# Nanobody design against an HPt domain-containing protein from Rhodospirillaceae bacterium

Target sequence: MASEPGPAIDLDHLGIYTQGNRDLELELLTMFLPNAQGYVDAMAEQAEVVHDSEAWWMSAHSLKGVSLGVGAGQLAELAEAAELLRDGAAHRRQEQIAALRSALERVRRFVAELG

Starting nanobody, numbered sequentially along the chain: QVQLVESGGGLVQAGDSLRLSCAASGRTFSYFLSGWFRQALGKEREFVAVIDWDGDITYYTDSVKGRFTISRDNAKNTVYLQMNSLKPEDTAVYYCARELFFFIGKIRREDQYNYWGQGTQVTVSS

Folding the sequences together gives this model.
């Protein structure tokens, strides 16, 4: 993987939409976090149902979209990797959930320190 | 915030086609969920169609499947509803709606959308 970790949120990307308004950035990120958590929780439940690969893919795809929107690059990459596991083994999907949870915690800490 | 403006409505005969457009102005985001809802006189507003941020997920209410197509042009920040084989029961005010953050199991529900247009009338005569 990358030898240099990027920030949890790419503020230059988010600034395209917020024009540098910190209050708007925090508002968007505060709305993002529970939605992203909801997708990861749904995926964790779906990881135990191998034959329901469409639900897994839809959750991963949606998480990728909202992550790209706010500039959460690591989450977006992990969500894209999760899409590729729609027909994968259960333990691979469980490992991906752990990675997603870790990345989401990184974002949560970033937002807490930003505000 | 985002302001949404619908256009393309009008009076047509059964069997005709119309294309509705939903353009956005103000602060804009590329990654949004977009839906169409409609409200006939004396009825509750109902879900018609939805398209996700890149178009890979679409849903339609049963009564319009095969006749209506939702699409998006991100370069123009515009979402379309192509309505073919129109029927009198399609007569309604059509509203576009958008949401930035959505849960996949709730994308057909109007209470999941925070940004709405003012509506455009579509009237289909026999």

All structures and binding effects described here are computed, not measured.

## The CDR loops and the target's helices

The first variant puts proline in place of Ile104 in the binder's CDR3, and predicted affinity is about unchanged. Isoleucine rests against target Met58, whereas proline lies against target Tyr39, and the backbone of binder Phe102 gains a hydrogen bond to target Asn35. These changes may offset each other. The starting design remains the current lead.

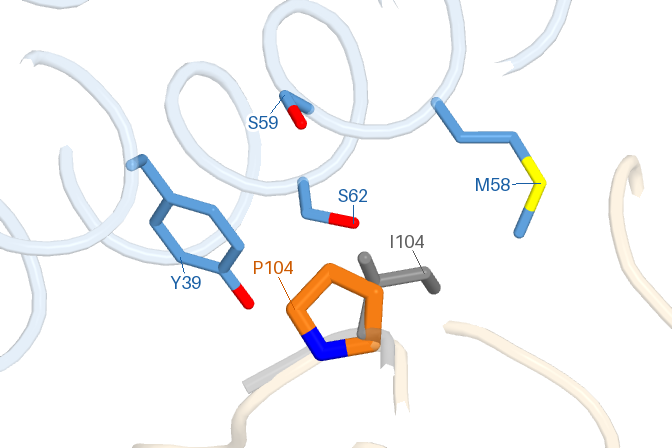
Proline (orange) in place of Ile104 (gray), with target Tyr39, Met58, Ser59 and Ser62 in blue. Throughout, dashed lines are the polar contacts of just the one model drawn; some don't hold up in repeat predictions, and the text doesn't count them.

With methionine in place of Arg27 and aspartate in place of Tyr31 in CDR1, plus isoleucine in place of Tyr59 in CDR2, predicted affinity falls sharply. No reliable binding arrangement emerges. In the current lead, Tyr31 covers target Leu68 and Gly69, Tyr59 meets target Met58, and Arg27 only grazes the surface. A charge beside nonpolar Leu68 is a plausible cost, but the swaps cannot be judged separately.

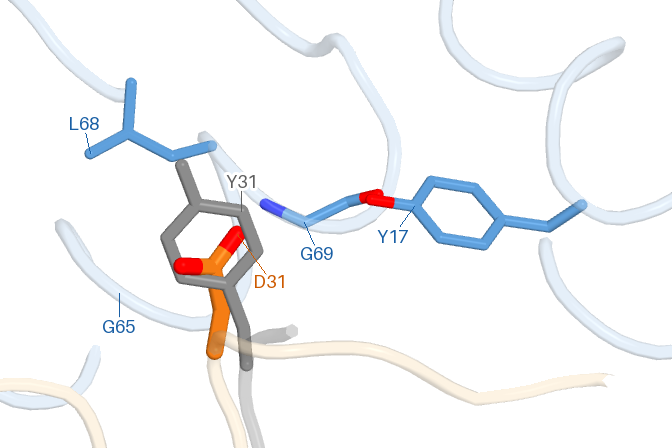
Aspartate in place of Tyr31, with target Tyr17, Gly65, Leu68 and Gly69.

Glutamate in place of Asp54 in CDR2 is predicted to impair binding. Aspartate hydrogen-bonds to target His61, while the longer glutamate leans on that ring and forms a salt bridge with target Lys64. Binder Phe101 also loses contact with target Asn35. The new charge pair apparently does not repay these losses.

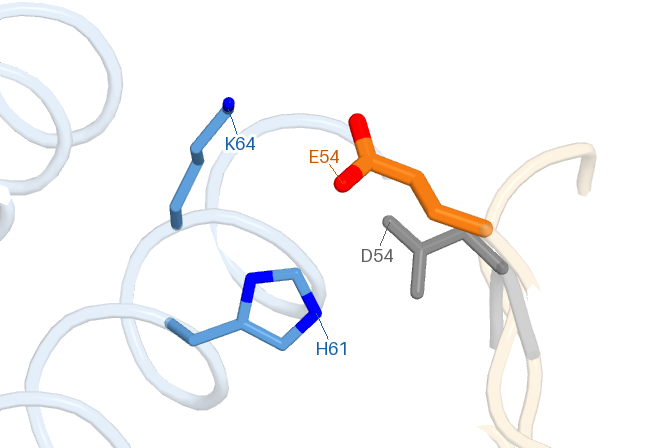
Glutamate in place of Asp54, with target His61 and Lys64.

With glutamine in place of Phe103 in CDR3, predicted affinity rises. The phenyl ring only brushes target Asn35, Gly38 and Tyr39, and glutamine keeps a light touch on Tyr39. Hydrogen bonds appear from the backbone of binder Phe102 to target Asn35, and from binder Arg27 to the backbone of target Ile16. Removing a poorly buried ring may let the loop settle. This variant becomes the current lead.

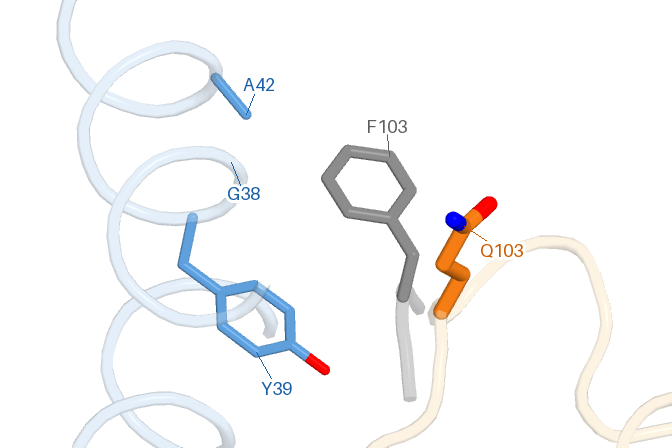
Glutamine in place of Phe103, with target Gly38, Tyr39 and Ala42.

## CDR2 around target His61

Proline in place of Asp54 is predicted to be severely damaging. The nanobody can no longer be placed on the target with confidence. Proline cannot supply the side-chain hydrogen bond to target His61, and its ring may also distort the CDR2 turn.

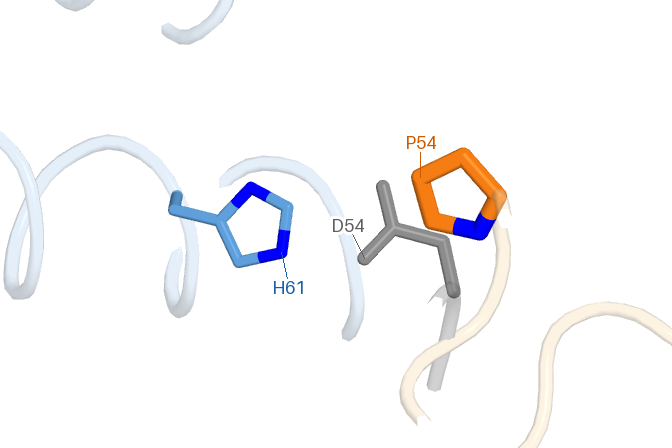
Proline in place of Asp54, beside target His61.

Serine in place of Asp56 is expected to enhance affinity. Both residues lie against target Trp57 and His61, and a small neutral group may be easier to bury there than a carboxylate. Farther away, binder Arg27 shifts its hydrogen bond from the backbone of target Ile16 to that of Tyr17 and settles against Tyr17, while binder Phe29 leaves target Leu28. The swap joins the current lead.

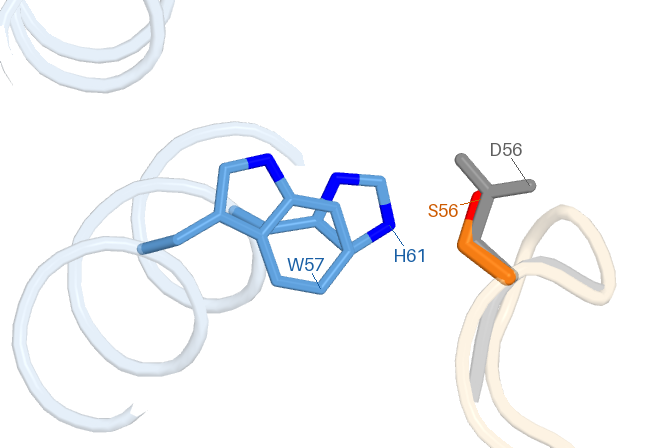
Serine in place of Asp56, with target Trp57 and His61.

With serine in place of Asp54, predicted affinity decreases. Serine keeps a hydrogen bond to target His61, although binder Ser56 loses contact with that histidine. Together with the glutamate and proline variants, this suggests that position 54 benefits from both the charge and the short reach of aspartate.

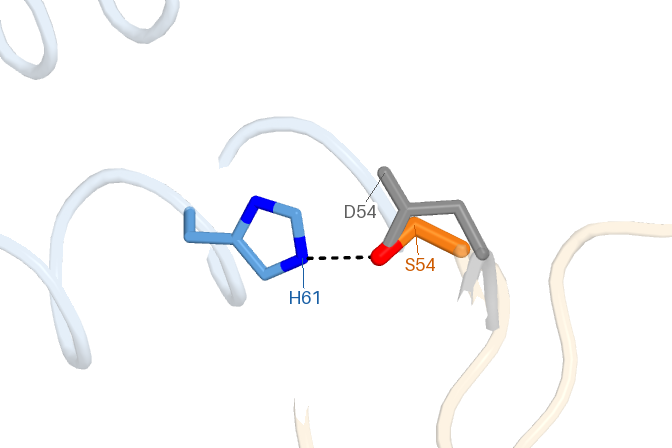
Serine in place of Asp54, beside target His61.

A variant combining serine in place of Asp54, leucine in place of Ile57 and phenylalanine in place of Ile104 is expected to reduce affinity greatly. Leu57 keeps target Trp57 and Met58 but loses His61. In CDR3, Phe104 keeps target Met58 but loses Tyr39 and Ser59, which Ile104 reaches in the current lead. Binder Trp53 gives up a hydrogen bond to His61, and binder Ser56 no longer rests on Trp57 or His61. The loosening around the histidine may matter, though no single swap can be blamed for the size of the drop.

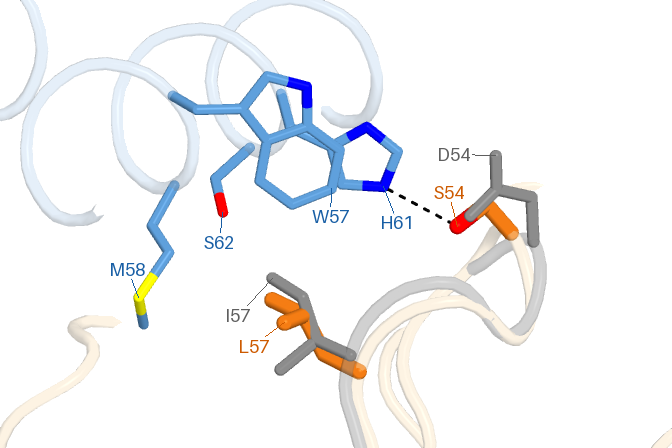
Leucine in place of Ile57 and serine in place of Asp54, with target Trp57, Met58, His61 and Ser62.

Leucine in place of Asp52 makes predicted affinity fall steeply. Asp52 also hydrogen-bonds to target His61, which a hydrocarbon side chain cannot do, and the variant yields no dependable complex. The histidine seems to need a polar partner here.

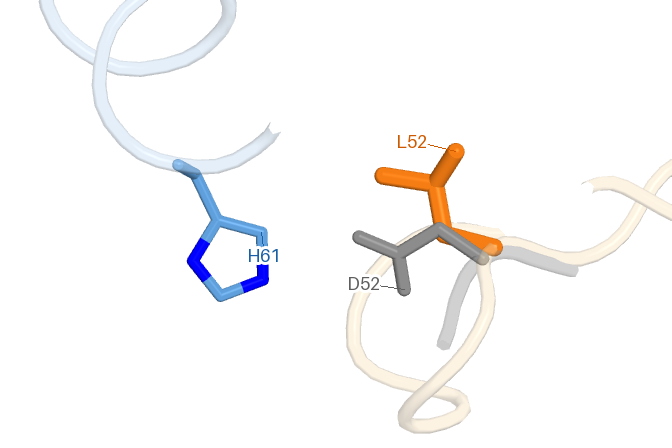
Leucine in place of Asp52, beside target His61.

## CDR3 and its surroundings

Glycine in place of Leu100 is predicted to impair binding heavily. Leucine only skims target Val66, and glycine makes no lasting contact. Next to it, however, binder Phe101 loses target Phe32 and Asn35, and binder Phe102 loses target Ser62. Leu100 probably holds the loop in shape, a job for which flexible glycine is poorly suited.

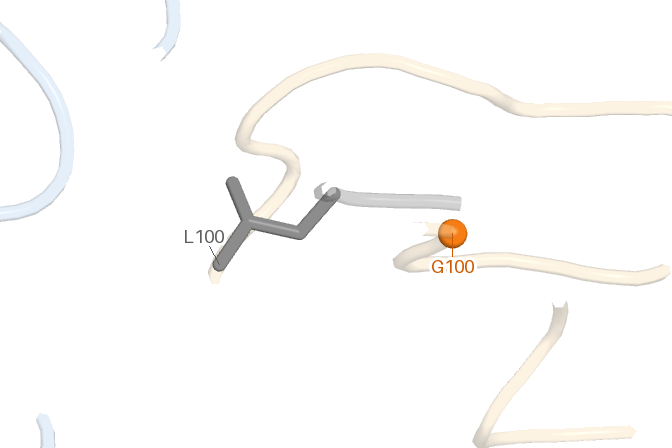
Glycine in place of Leu100, with no target residue near enough to be drawn.

The next variant has alanine in place of Ser34 in CDR1, tyrosine in place of Phe102 and leucine in place of Ile104, and predicted affinity increases. Neither residue at 34 touches the target steadily. Tyr102 keeps the backbone hydrogen bonds to target Asn35 and Tyr39 but leaves Ser62, while Leu104 keeps target Tyr39 and Met58 but leaves Ser59. Binder Arg27, Ile57 and Tyr59 also shed interactions, so the contacts do not explain the gain. All three swaps enter the current lead.

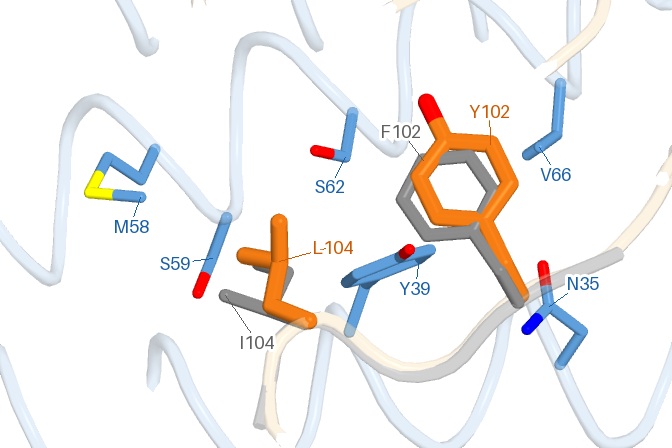
Leucine in place of Ile104 and tyrosine in place of Phe102, with target Asn35, Tyr39, Met58 and Ser62.

Leucine in place of Gln103 is predicted to be tolerated, without a gain, so glutamine stays. Both make only glancing contact with target Asn35 and Tyr39. Since a nonpolar residue does as well, glutamine's earlier benefit probably comes from removing the phenyl ring more than from adding polarity.

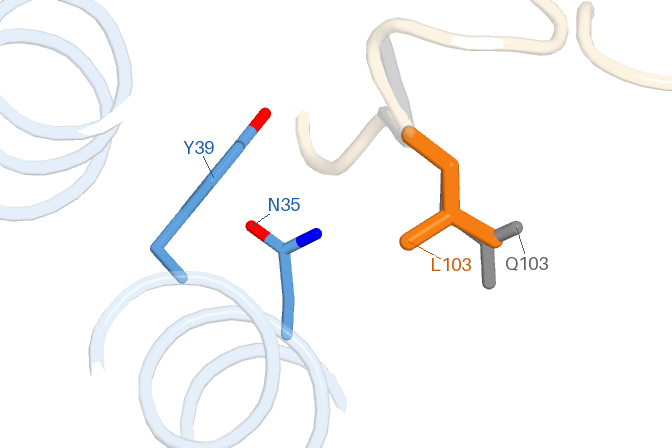
Leucine in place of Gln103, with target Asn35 and Tyr39.

## The CDR1 edge and the central interface

Asparagine in place of Thr28 in CDR1 leaves predicted affinity essentially level. Either residue just reaches target Tyr17. Binder Tyr59 regains contact with target Met58 to no evident benefit, and the current lead is kept.

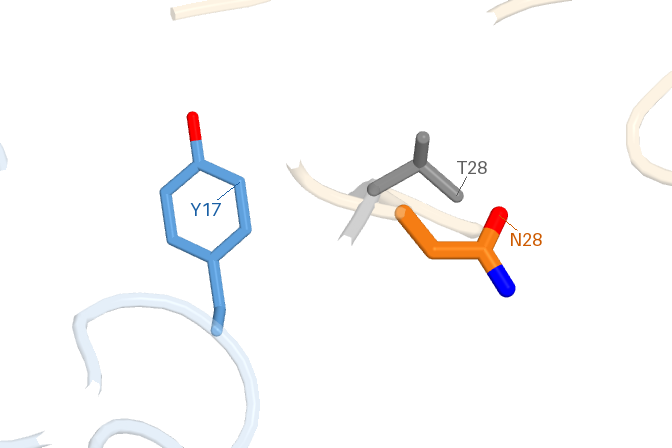
Asparagine in place of Thr28, beside target Tyr17.

With glutamate in place of Trp53 in CDR2, predicted affinity decreases drastically. Tryptophan spreads across target His61, Lys64, Gly65 and Leu68 and hydrogen-bonds to His61, including its backbone. The glutamate variant has no trustworthy bound structure. Glycine leaves a shallow hollow on a helix, which a broad ring probably covers far better than a carboxylate, even with a lysine nearby.

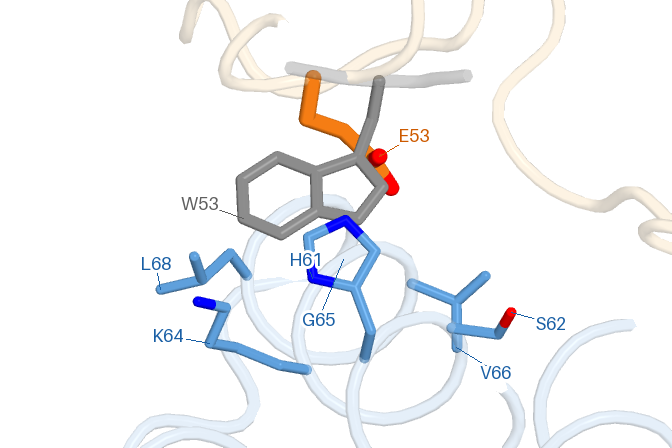
Glutamate in place of Trp53, with target His61, Lys64, Gly65 and Leu68.

Proline in place of Thr28 is predicted to be tolerated, with no real change, and is not carried forward. Like threonine and asparagine, it only grazes target Tyr17, suggesting that this side chain contributes little.

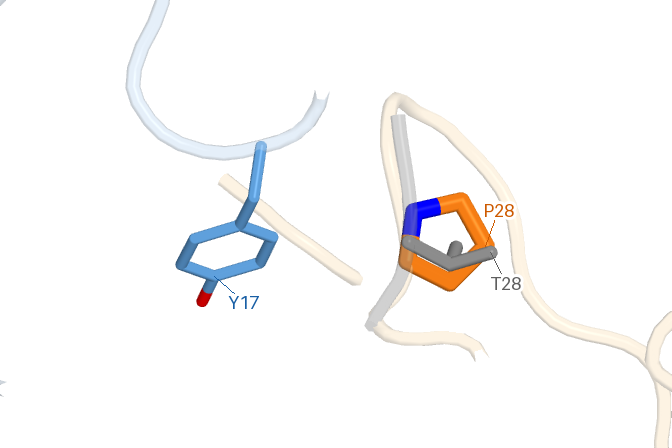
Proline in place of Thr28, beside target Tyr17.

Aspartate in place of Ser56, phenylalanine in place of Tyr102 and isoleucine in place of Leu104 are together predicted to be very damaging. These are the starting residues, now combined with Ala34 and Gln103. Positions 102 and 104 gain contact with target Ser62, and binder Ile57 and Tyr59 regain target His61 and Met58 respectively, but binder Trp53 loses a hydrogen bond to His61. That loss and the restored charge at 56 may outweigh the extra packing, though the swaps are not separated here.

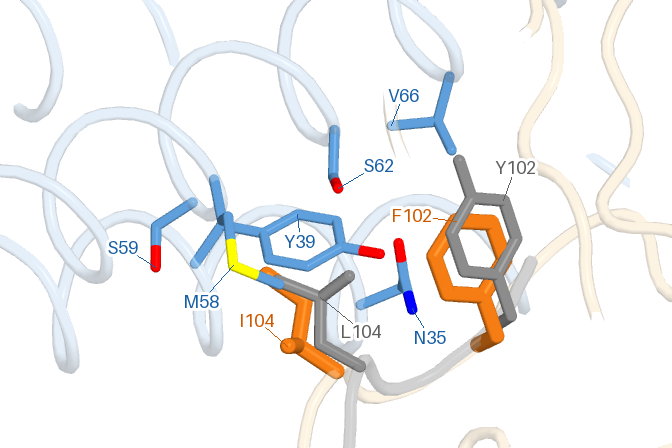
Phenylalanine in place of Tyr102 and isoleucine in place of Leu104, with target Asn35, Tyr39, Met58 and Ser62.

With phenylalanine in place of Thr28, arginine in place of Trp53 and tryptophan in place of Tyr59, predicted affinity falls a long way. No convincing complex is found. Thr28 and Tyr59 hardly meet the target in the current lead, so losing Trp53's broad footprint is the likeliest cause. The added bulk at 28 and 59 could also contribute.

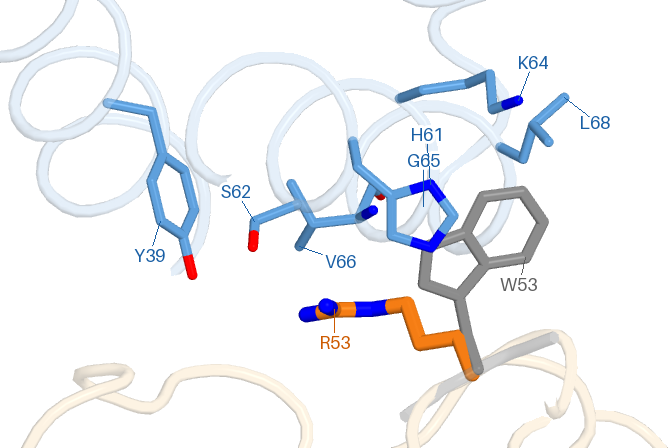
Arginine in place of Trp53, with target His61, Lys64, Gly65 and Leu68.

Tyrosine in place of Phe29 in CDR1 leaves predicted affinity about the same. The ring still sits against target Tyr17 and Gly69 and adds a hydrogen bond to the Gly69 backbone. Binder Arg27 and Tyr59 pick up contacts with target Ile16 and Met58 respectively. The new bond may only repay the cost of taking the hydroxyl out of water, and phenylalanine stays.

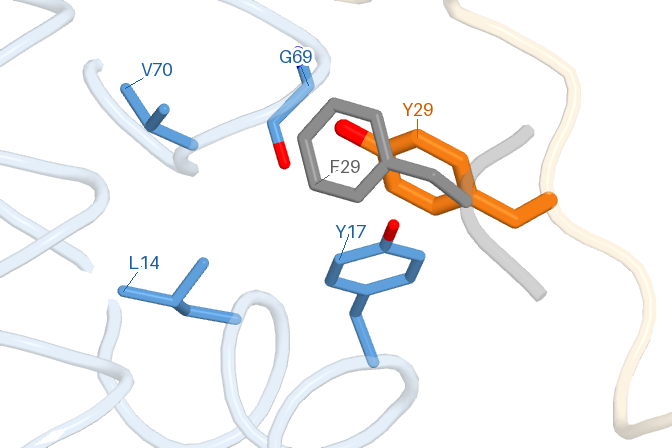
Tyrosine in place of Phe29, with target Leu14, Tyr17, Gly69 and Val70.

## The whole interface

The best design has alanine in place of Ser34, serine in place of Asp56, tyrosine in place of Phe102, glutamine in place of Phe103 and leucine in place of Ile104. Its predicted affinity is far above that of the starting nanobody, and its interface is modelled with confidence.

Final sequence: QVQLVESGGGLVQAGDSLRLSCAASGRTFSYFLAGWFRQALGKEREFVAVIDWDGSITYYTDSVKGRFTISRDNAKNTVYLQMNSLKPEDTAVYYCARELFYQLGKIRREDQYNYWGQGTQVTVSS

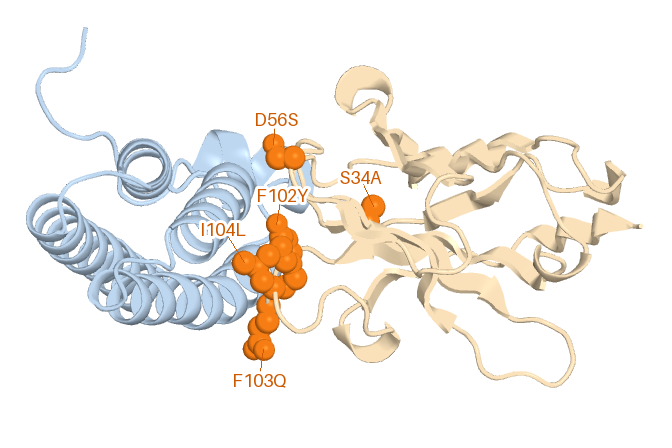
The final complex, with the target in pale blue, the binder in pale orange and the side chains that differ from the start as orange spheres.

The predictions favor a CDR2 that surrounds target His61. That means aspartates at 52 and 54 for hydrogen bonds, tryptophan at 53 across the helix, and serine rather than aspartate at 56, with Ile57 on target Trp57 and Met58.

In CDR3, the favored design keeps Phe101 on the largely nonpolar patch of target Leu28, Met31, Phe32, Asn35, Val66 and Val70, although no variant tests that position. Leu100 appears to support the loop, the Tyr102 backbone bonds to target Asn35 and Tyr39, and Leu104 covers target Tyr39 and Met58. At 103, glutamine or leucine is preferred to phenylalanine. In CDR1, aromatic rings at 29 and 31 cover target Tyr17, Leu68 and Gly69, while position 28 accepts threonine, asparagine or proline.

The predictions argue against replacing Asp52 or Asp54, putting a charge at 53, or trimming Leu100 to glycine. They also caution against counting on an added salt bridge or hydrogen bond to improve a design.